# Side-chain swaps in a nanobody against a SnoaL-like polyketide cyclase

A surface that mixes greasy and polar groups asks two things of a binder: it must cover the hydrocarbon, and it must replace the water it strips from hydrogen-bonding atoms. The site studied here was such a surface, with methionines and isoleucines alongside histidines and acidic residues, spread over helices, strands and loops. It belonged to a SnoaL-like polyketide cyclase from an unclassified Chloroflexota bacterium, and the sequence may represent one domain of that protein.

Target sequence: MSGEENKALVRRYLDAISGKPKPTSILDQFLSDEILKRHIAETEFGFPNYEIIAEEMLADGDKVMVKVLIRGVHRGNFMGIPATGKQIEALGALIYTITNGKISDHWMLADSMTMMQQLGVIPVQEA

Starting nanobody (VHH), 113 residues: EVQLVESGGGVVQPGGSLRLSCVASRINFELAIMAWYRQTPGNQRDWLATIFPLGYTRYADSVKGRFTVSRDNAKNTVYLQMNSLRPEDTALYYCRDAENGYWGQGTLVTVSS

A model of the two together, with the target as the first chain:
Amino acid sequence: MSGEENKALVRRYLDAISGKPKPTSILDQFLSDEILKRHIAETEFGFPNYEIIAEEMLADGDKVMVKVLIRGVHRGNFMGIPATGKQIEALGALIYTITNGKISDHWMLADSMTMMQQLGVIPVQEA
Amino acid sequence: EVQLVESGGGVVQPGGSLRLSCVASRINFELAIMAWYRQTPGNQRDWLATIFPLGYTRYADSVKGRFTVSRDNAKNTVYLQMNSLRPEDTALYYCRDAENGYWGQGTLVTVSS
């Protein structure tokens, strides 16, 4: 698939799940990456209908890199943190690998320090 | 490439103790959220404990008071001190970079009389 086709796939995937329920039946349409499916399910449990918004997207070969904005409300257990009711808004980056028209592997990094501060798990440090 | 390597598993009698270690590489360990999970055959991995940056911790009810998670940022290492072990604690124990989904290979703990 071309880089433009790979970006279109990733955009359809993110549009299908951002701000919406993320059932296995939807995830299976786009993902063969089992680790990512599990991660999405765990995150969705903690933050029902969380948003993952593509801000920038680049493609090269079988890879698509996405700068994302992640937003949600903490309503379930997440990483051992009981629901706080607080909102998160943090940036992240993902590199998706596309194989046979599906996302087959990923790399990701999220601004976890900002998220944990927003949830009140760690203190906000002043300059 | 991120690598997580668990060690310290073994065979122990009920009531005994073990300390598990997990050495992390190619992550910013000081800022990492690290967790321990365990898995018995045929079951999903169960969350046990999480340690956040600056040393804040959380525990599953099943291990609270018996297990202690800690970190040594100078050694890029997270630990699980397991006390008062029971036969039901027999499992493969995994270290995880909890935020980003990376797993170690696991270390086996067997609690048997």

All structures and binding outcomes described here were predicted computationally, and none was measured. Residues are numbered sequentially along each chain, without an antibody numbering scheme. Each variant was built on the best design so far and compared with it, beginning with the starting nanobody, which could not be placed reliably on the target.

## R96W

R96W, in the binder's CDR3, was predicted to bind worse and was discarded. It exchanged a flexible cation for a rigid aromatic side chain. Neither design had a dependable position on the target, so no contacts could explain the difference.

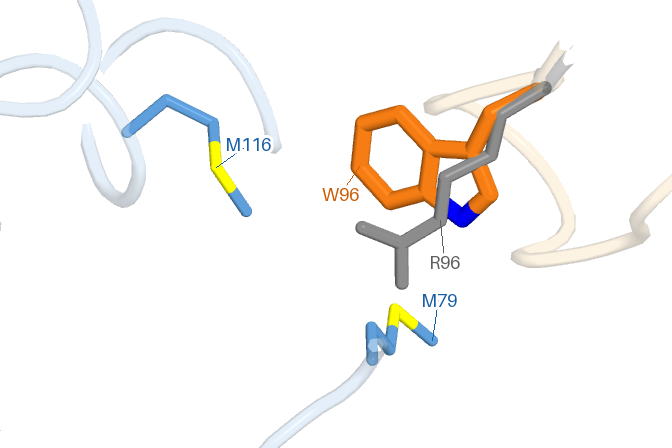
R96W near target Met79 and Met116, with the old binder laid onto the new pose, the old side chain gray, the new one orange and target residues blue. Each close-up shows one of several predicted models, with close polar atoms joined by dashes; the discussion ignores those that don't recur across predictions.

## L54W

With L54W in CDR2, the nanobody was predicted to bind better, and this variant became the best design so far. An interface could now be resolved, in which Trp54 lay against the target's helical Ser112, Met113 and Met116 and its loop residue Ile122. The broad indole ring probably covered this largely nonpolar patch more fully than leucine could.

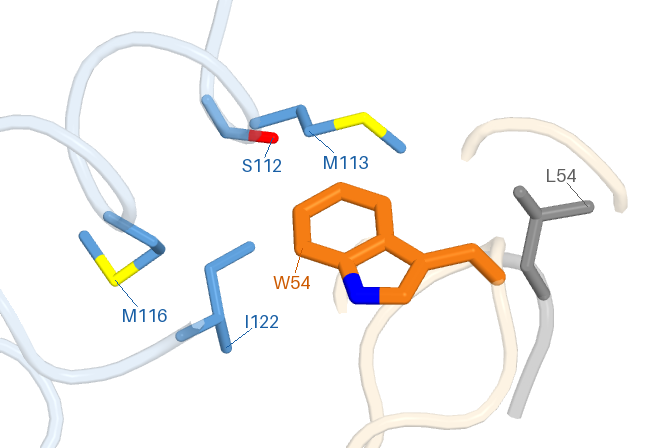
L54W with target Ser112, Met113, Met116 and Ile122, the old binder laid onto the new pose.

## R58F

Predicted binding was essentially unchanged by R58F in CDR2, and arginine was retained. Arg58 had only grazed target Gly80, Ile81 and Pro82, whereas Phe58 settled against Val121 and Ile122. Meanwhile, the binder's Trp54 lost contact with Ser112, Met116 and Ile122, so one hydrophobic gain may have been paid for nearby.

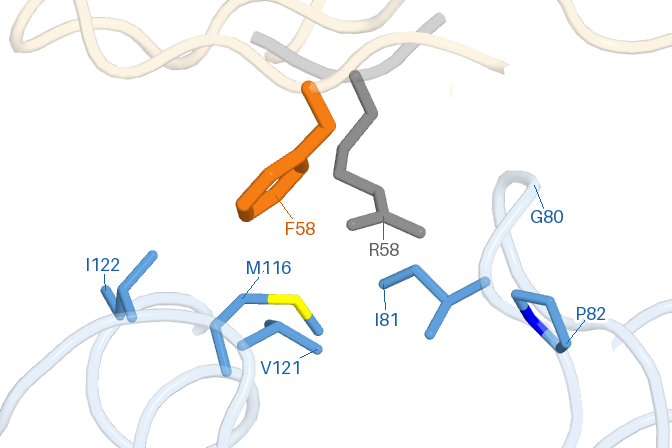
R58F with target Gly80, Ile81, Pro82, Met116, Val121 and Ile122.

## W54E

The CDR2 swap W54E was predicted to bind worse. Of the target residues that tryptophan had covered, glutamate kept only Met113. New contacts from binder Ile33 to target Ser112 and from binder Asn100 to target Met108 did not compensate. A carboxylate is costly to dehydrate and probably suited this patch poorly.

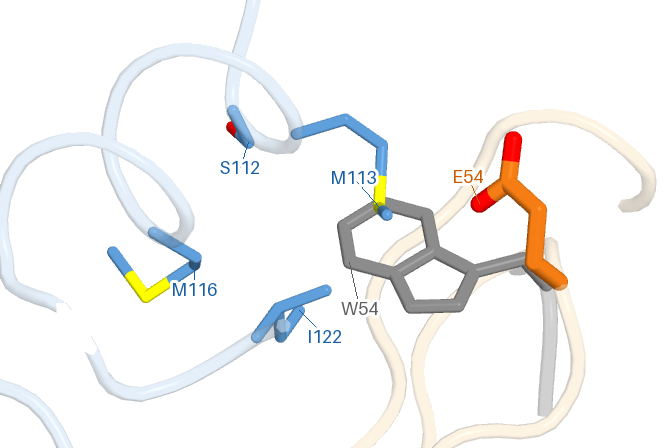
W54E with target Ser112, Met113, Met116 and Ile122.

## W54G

Removing the same side chain with W54G also weakened predicted binding. Gly54 made no stable contact, and the binder's Tyr56 lost its hydrogen bond and packing with target Val121. Binder Ile33, Thr50 and Phe52 gained contacts with target Ser112, the Met79 backbone and Ile81, respectively. Since leucine, glutamate and glycine all fell short, a large aromatic surface seemed to matter, and Trp54 stayed.

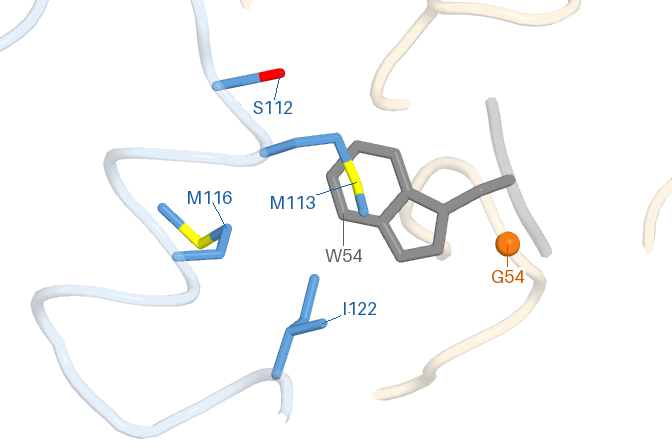
W54G with target Ser112, Met113, Met116 and Ile122.

## N100T

N100T, in CDR3, was predicted to bind far worse and was rejected. Asn100 had hydrogen-bonded to a target strand, reaching His106 through its own backbone and the Met108 backbone through its side chain. The threonine variant could not be positioned with confidence. Shorter and branched near the main chain, threonine probably could not reproduce the amide's geometry.

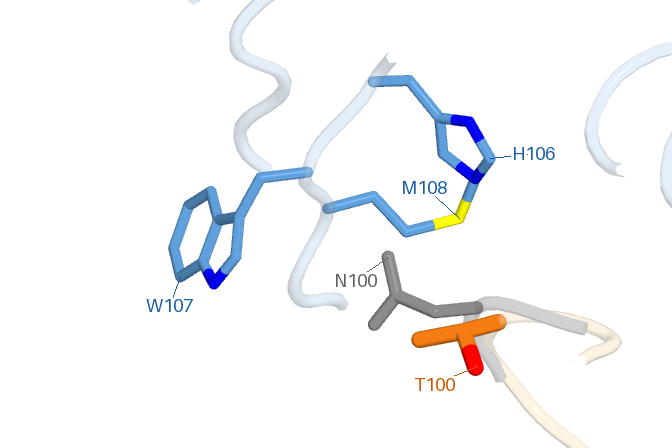
N100T with target His106, Trp107 and Met108.

## A98V

Enlarging a CDR3 residue with A98V gave a variant predicted to bind worse, so alanine remained. Ala98 had brushed target His39 and Met79, and valine pressed more firmly against Met79. However, binder Trp54 lost target Met116, and binder Glu99 lost target Leu109. The extra bulk may have displaced contacts of greater value.

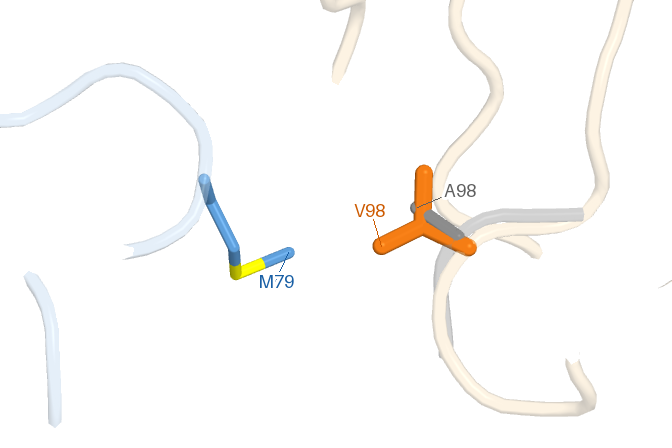
A98V with target Met79.

## G101L

Binding was predicted to be worse with G101L, also in CDR3, and the swap was dropped. Gly101 had made only glancing contact with the target's helical Ile35, and the leucine variant had no reliable placement. Leucine may have lacked room, or the loop may have needed a backbone conformation favored by glycine.

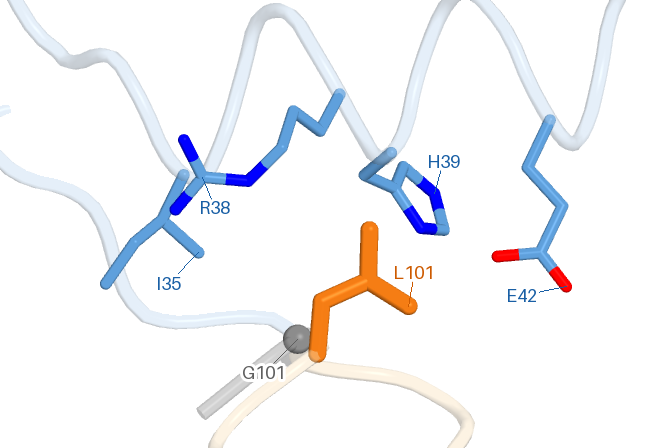
G101L with target Ile35, Arg38, His39 and Glu42.

## I33V

The CDR1 swap I33V made no clear difference to predicted binding and was not adopted at this point. Ile33 had rested on target Met79, while valine, one carbon smaller, only skimmed Met79 and Ser112. Binder Arg58 and Asn100 gained packing with target Ile81 and Met108, respectively, perhaps offsetting the loss.

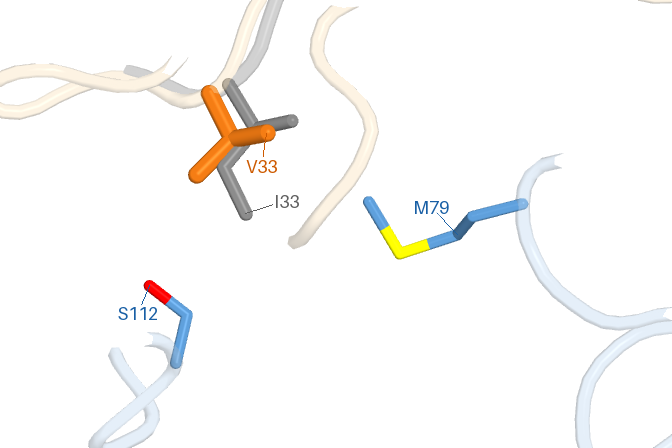
I33V with target Met79 and Ser112.

## F52T

The variant carrying F52T in CDR2 was predicted to bind far worse. Phe52 had bridged target Met79 and Met116, and with threonine no trustworthy complex emerged. Methionine side chains pack well against aromatic rings, and a small, polar replacement presumably could not span the two.

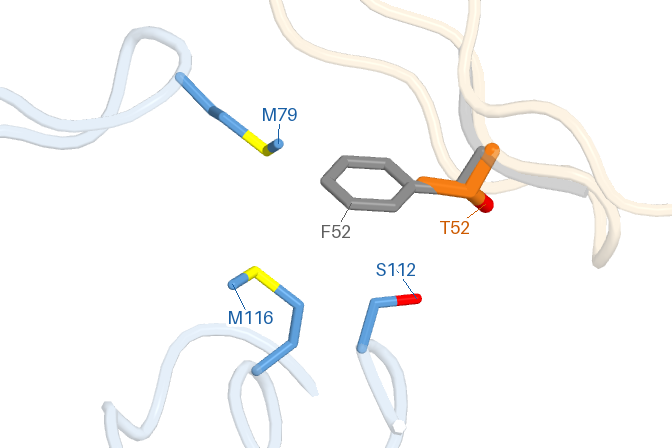
F52T with target Met79, Ser112 and Met116, the variant laid onto the earlier design's pose.

## F52L

F52L was likewise predicted to bind worse, though by less than F52T. Leucine preserved nonpolar character, yet the binder's placement again became uncertain. Hydrophobicity alone thus appeared insufficient between the two target methionines, where the ring's reach and flat face probably counted. Phe52 was kept.

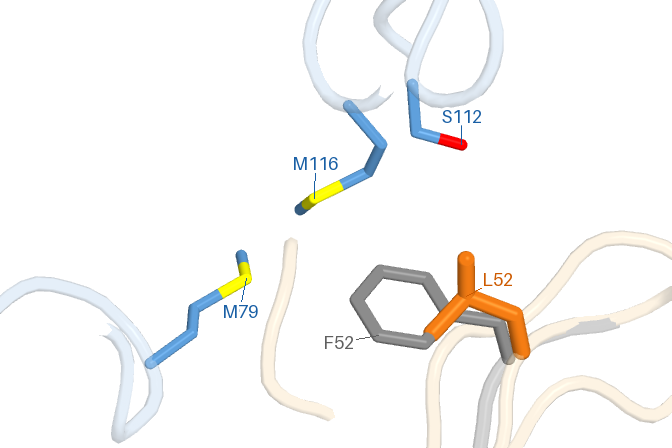
F52L with target Met79, Ser112 and Met116.

## Y102H

Y102H, in CDR3, was predicted to bind about as well as the best design so far, which kept its tyrosine. Tyr102 had leaned on target Ile35 and hydrogen-bonded to Asp105 and the His106 backbone. Histidine retained only a faint contact with Ile35. The contacts did not explain this tolerance, which suggested that those hydrogen bonds contributed little net benefit.

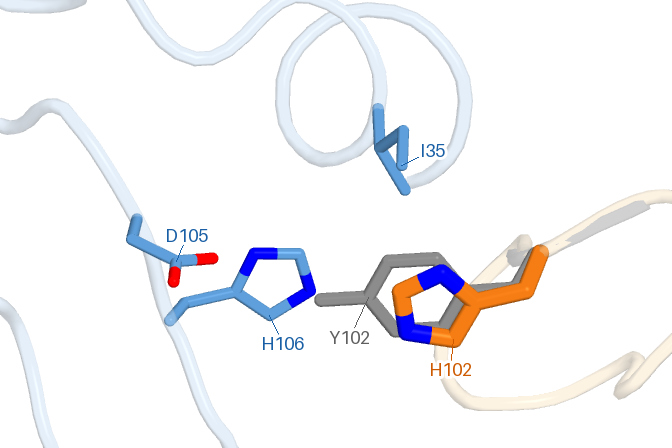
Y102H with target Ile35, Asp105 and His106.

## E99I

Replacing a CDR3 acid through E99I left predicted binding about level, and the swap was not carried forward. Isoleucine preserved Glu99's backbone hydrogen bond to target His39 and its packing with Met108, but lost the Leu109 contact and the hydrogen bond to the Ala110 backbone. Binder Arg58 gained contact with target Ile81. Position 99 may have contributed mainly through features that both residues shared.

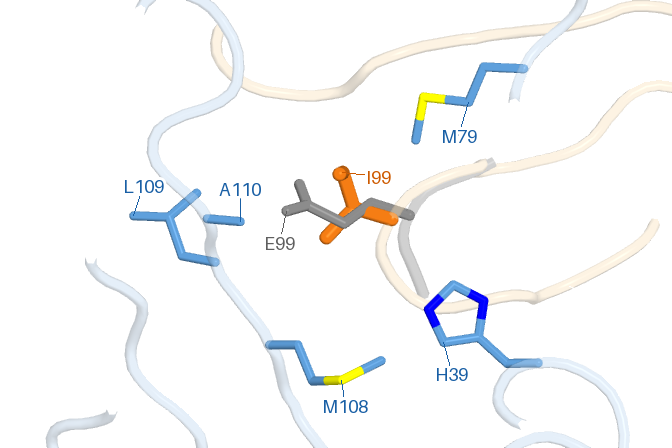
E99I with target His39, Met79, Met108, Leu109 and Ala110.

## N28D

N28D, in CDR1, was predicted to bind far better and joined L54W in the best design so far. Asn28 had scarcely reached the target's strand residue Trp107, whereas Asp28 formed a hydrogen bond with it. A carboxylate is a stronger acceptor than an amide of similar size, which plausibly suited the indole NH. Binder Arg58 also gained packing with target Val121, as did binder Glu99 with target Ala110, so the benefit may have extended beyond the new bond.

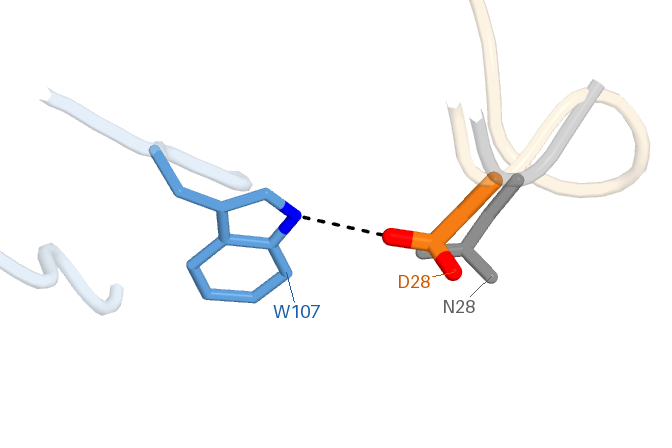
N28D with target Trp107.

## R58G

Predicted binding became far worse with R58G in CDR2, and the variant was set aside. Arg58 had by now lain against target Ile81 and Val121, and glycine offered no lasting contact. In CDR3, Glu99 lost its packing with target Ala110, and Tyr102 lost its hydrogen bond to target Asp105. Because phenylalanine had been tolerated in an earlier background, side-chain bulk probably mattered more here than charge.

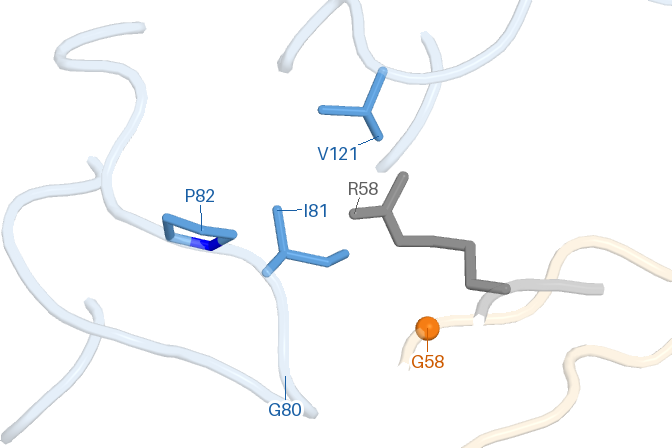
R58G with target Gly80, Ile81, Pro82 and Val121.

## I33V on the L54W+N28D background

Tested with Asp28 present, I33V was predicted to bind better and became the best design so far. Isoleucine and valine both made only light contact with target Met79 and Ser112 in this setting. Elsewhere, binder Phe52 gained packing with Met79, and binder Arg58 gained a hydrogen bond to its backbone. Binder Trp54 lost target Ile122, and binder Glu99 lost target Leu109 and its bond to the Ala110 backbone.

The smaller residue may have let CDR2 settle against the loop bearing Met79. Given its earlier neutral result, the benefit appeared to depend on the background.

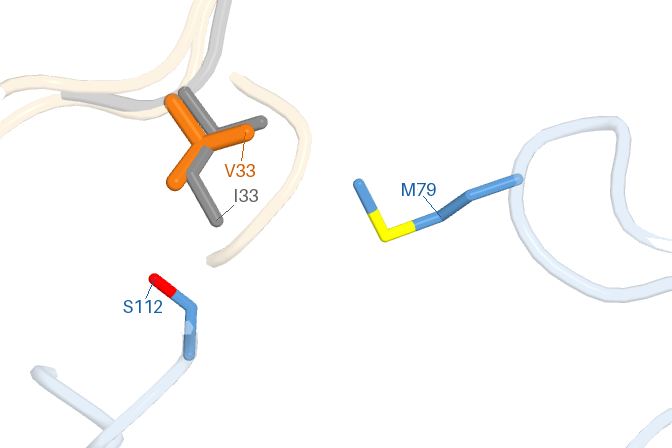
I33V in the L54W+N28D design, with target Met79 and Ser112.

## Y102W

The CDR3 swap Y102W was predicted to bind worse and was not kept. Tyr102 had contacted target Ile35 and His106 and hydrogen-bonded to Asp105, while tryptophan sat only loosely near Ile35, His106 and Trp107. Binder Trp54 gained target Met116 and Ile122, but binder Arg58 lost its Met79 hydrogen bond and Val121 contact. As histidine had been tolerated without the Asp105 bond, the larger ring's fit was the likelier problem.

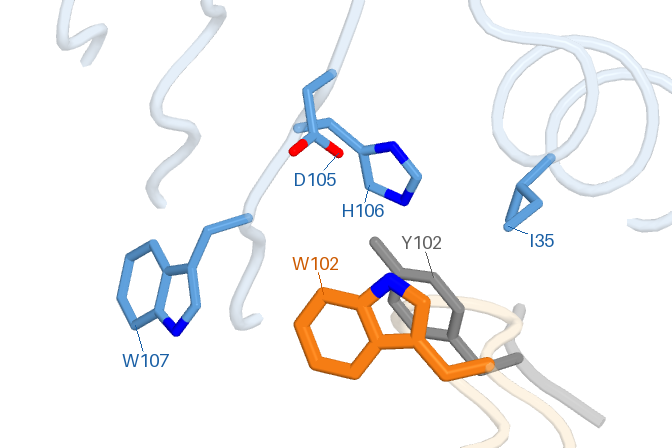
Y102W with target Ile35, Asp105, His106 and Trp107.

## Y56W

With Y56W in CDR2, the variant was predicted to bind worse, so tyrosine remained. Tyr56 had hydrogen-bonded to the backbone of target Val121 and rested against Ile122. Tryptophan spread across Met116, Val121 and Ile122 but gave up that bond, and binder Arg58 lost its links to target Met79 and Val121. Broader nonpolar coverage apparently did not repay these losses.

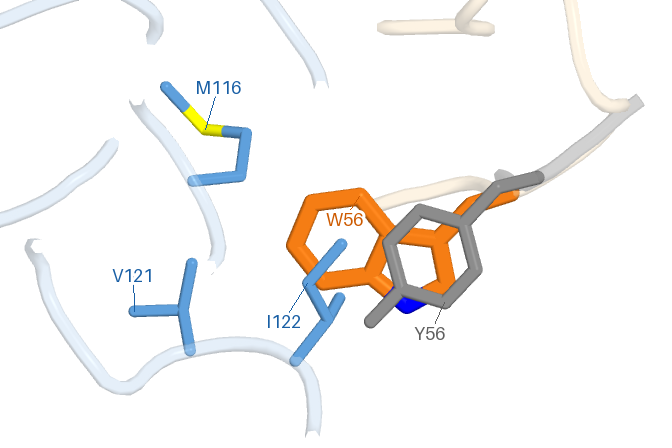
Y56W with target Met116, Val121 and Ile122.

## The resulting design

The best design overall carried L54W+N28D+I33V. It was predicted to bind far better than the starting nanobody, and its interface was modelled with confidence.

Final sequence: EVQLVESGGGVVQPGGSLRLSCVASRIDFELAVMAWYRQTPGNQRDWLATIFPWGYTRYADSVKGRFTVSRDNAKNTVYLQMNSLRPEDTALYYCRDAENGYWGQGTLVTVSS

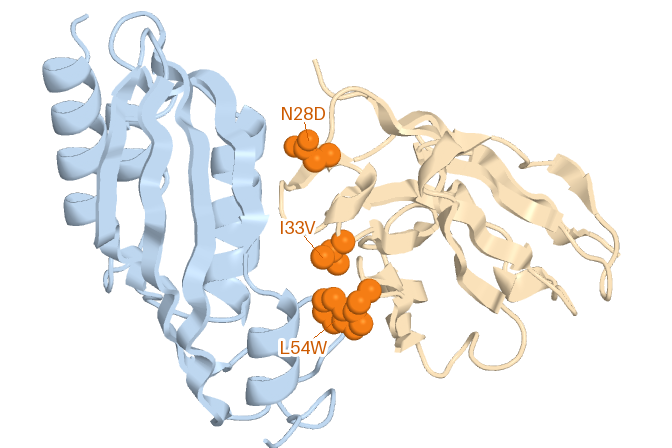
The final complex, with the target pale blue, the binder pale orange and the side chains that differ from the start shown as orange spheres.

## What this target wants from a binder

Over the target's methionine-rich patch, the predictions favored aromatic side chains in CDR2: Phe52 against Met79, Ser112 and Met116, and Trp54 against Ser112 and Met113. Beside them, they favored Tyr56, which hydrogen-bonded to the target's Val121 backbone, and a substantial side chain at binder position 58. Arginine there reached target Ile81, Val121 and the Met79 backbone.

Along the target's strand, they favored well-placed polar groups, chiefly binder Asp28 as an acceptor for Trp107 and binder Asn100 for His106 and the Met108 backbone. Binder Arg96 formed a salt bridge with target Glu42 in the final model, although its only swap predated any reliable complex. Binder Leu31 met target Leu109, and framework Trp47 met target Met79 and Gly80, but neither was varied.

Small residues were preferred at binder positions 98 and 101, as was valine at 33 once Asp28 was present, while position 99 tolerated isoleucine and 102 tolerated histidine. The predictions argued against losing the rings at 52 and 54, replacing Asn100 with threonine, stripping position 58 to glycine, or enlarging Tyr56 and Tyr102 to tryptophan. Added bulk was best avoided wherever it came at the expense of existing contacts.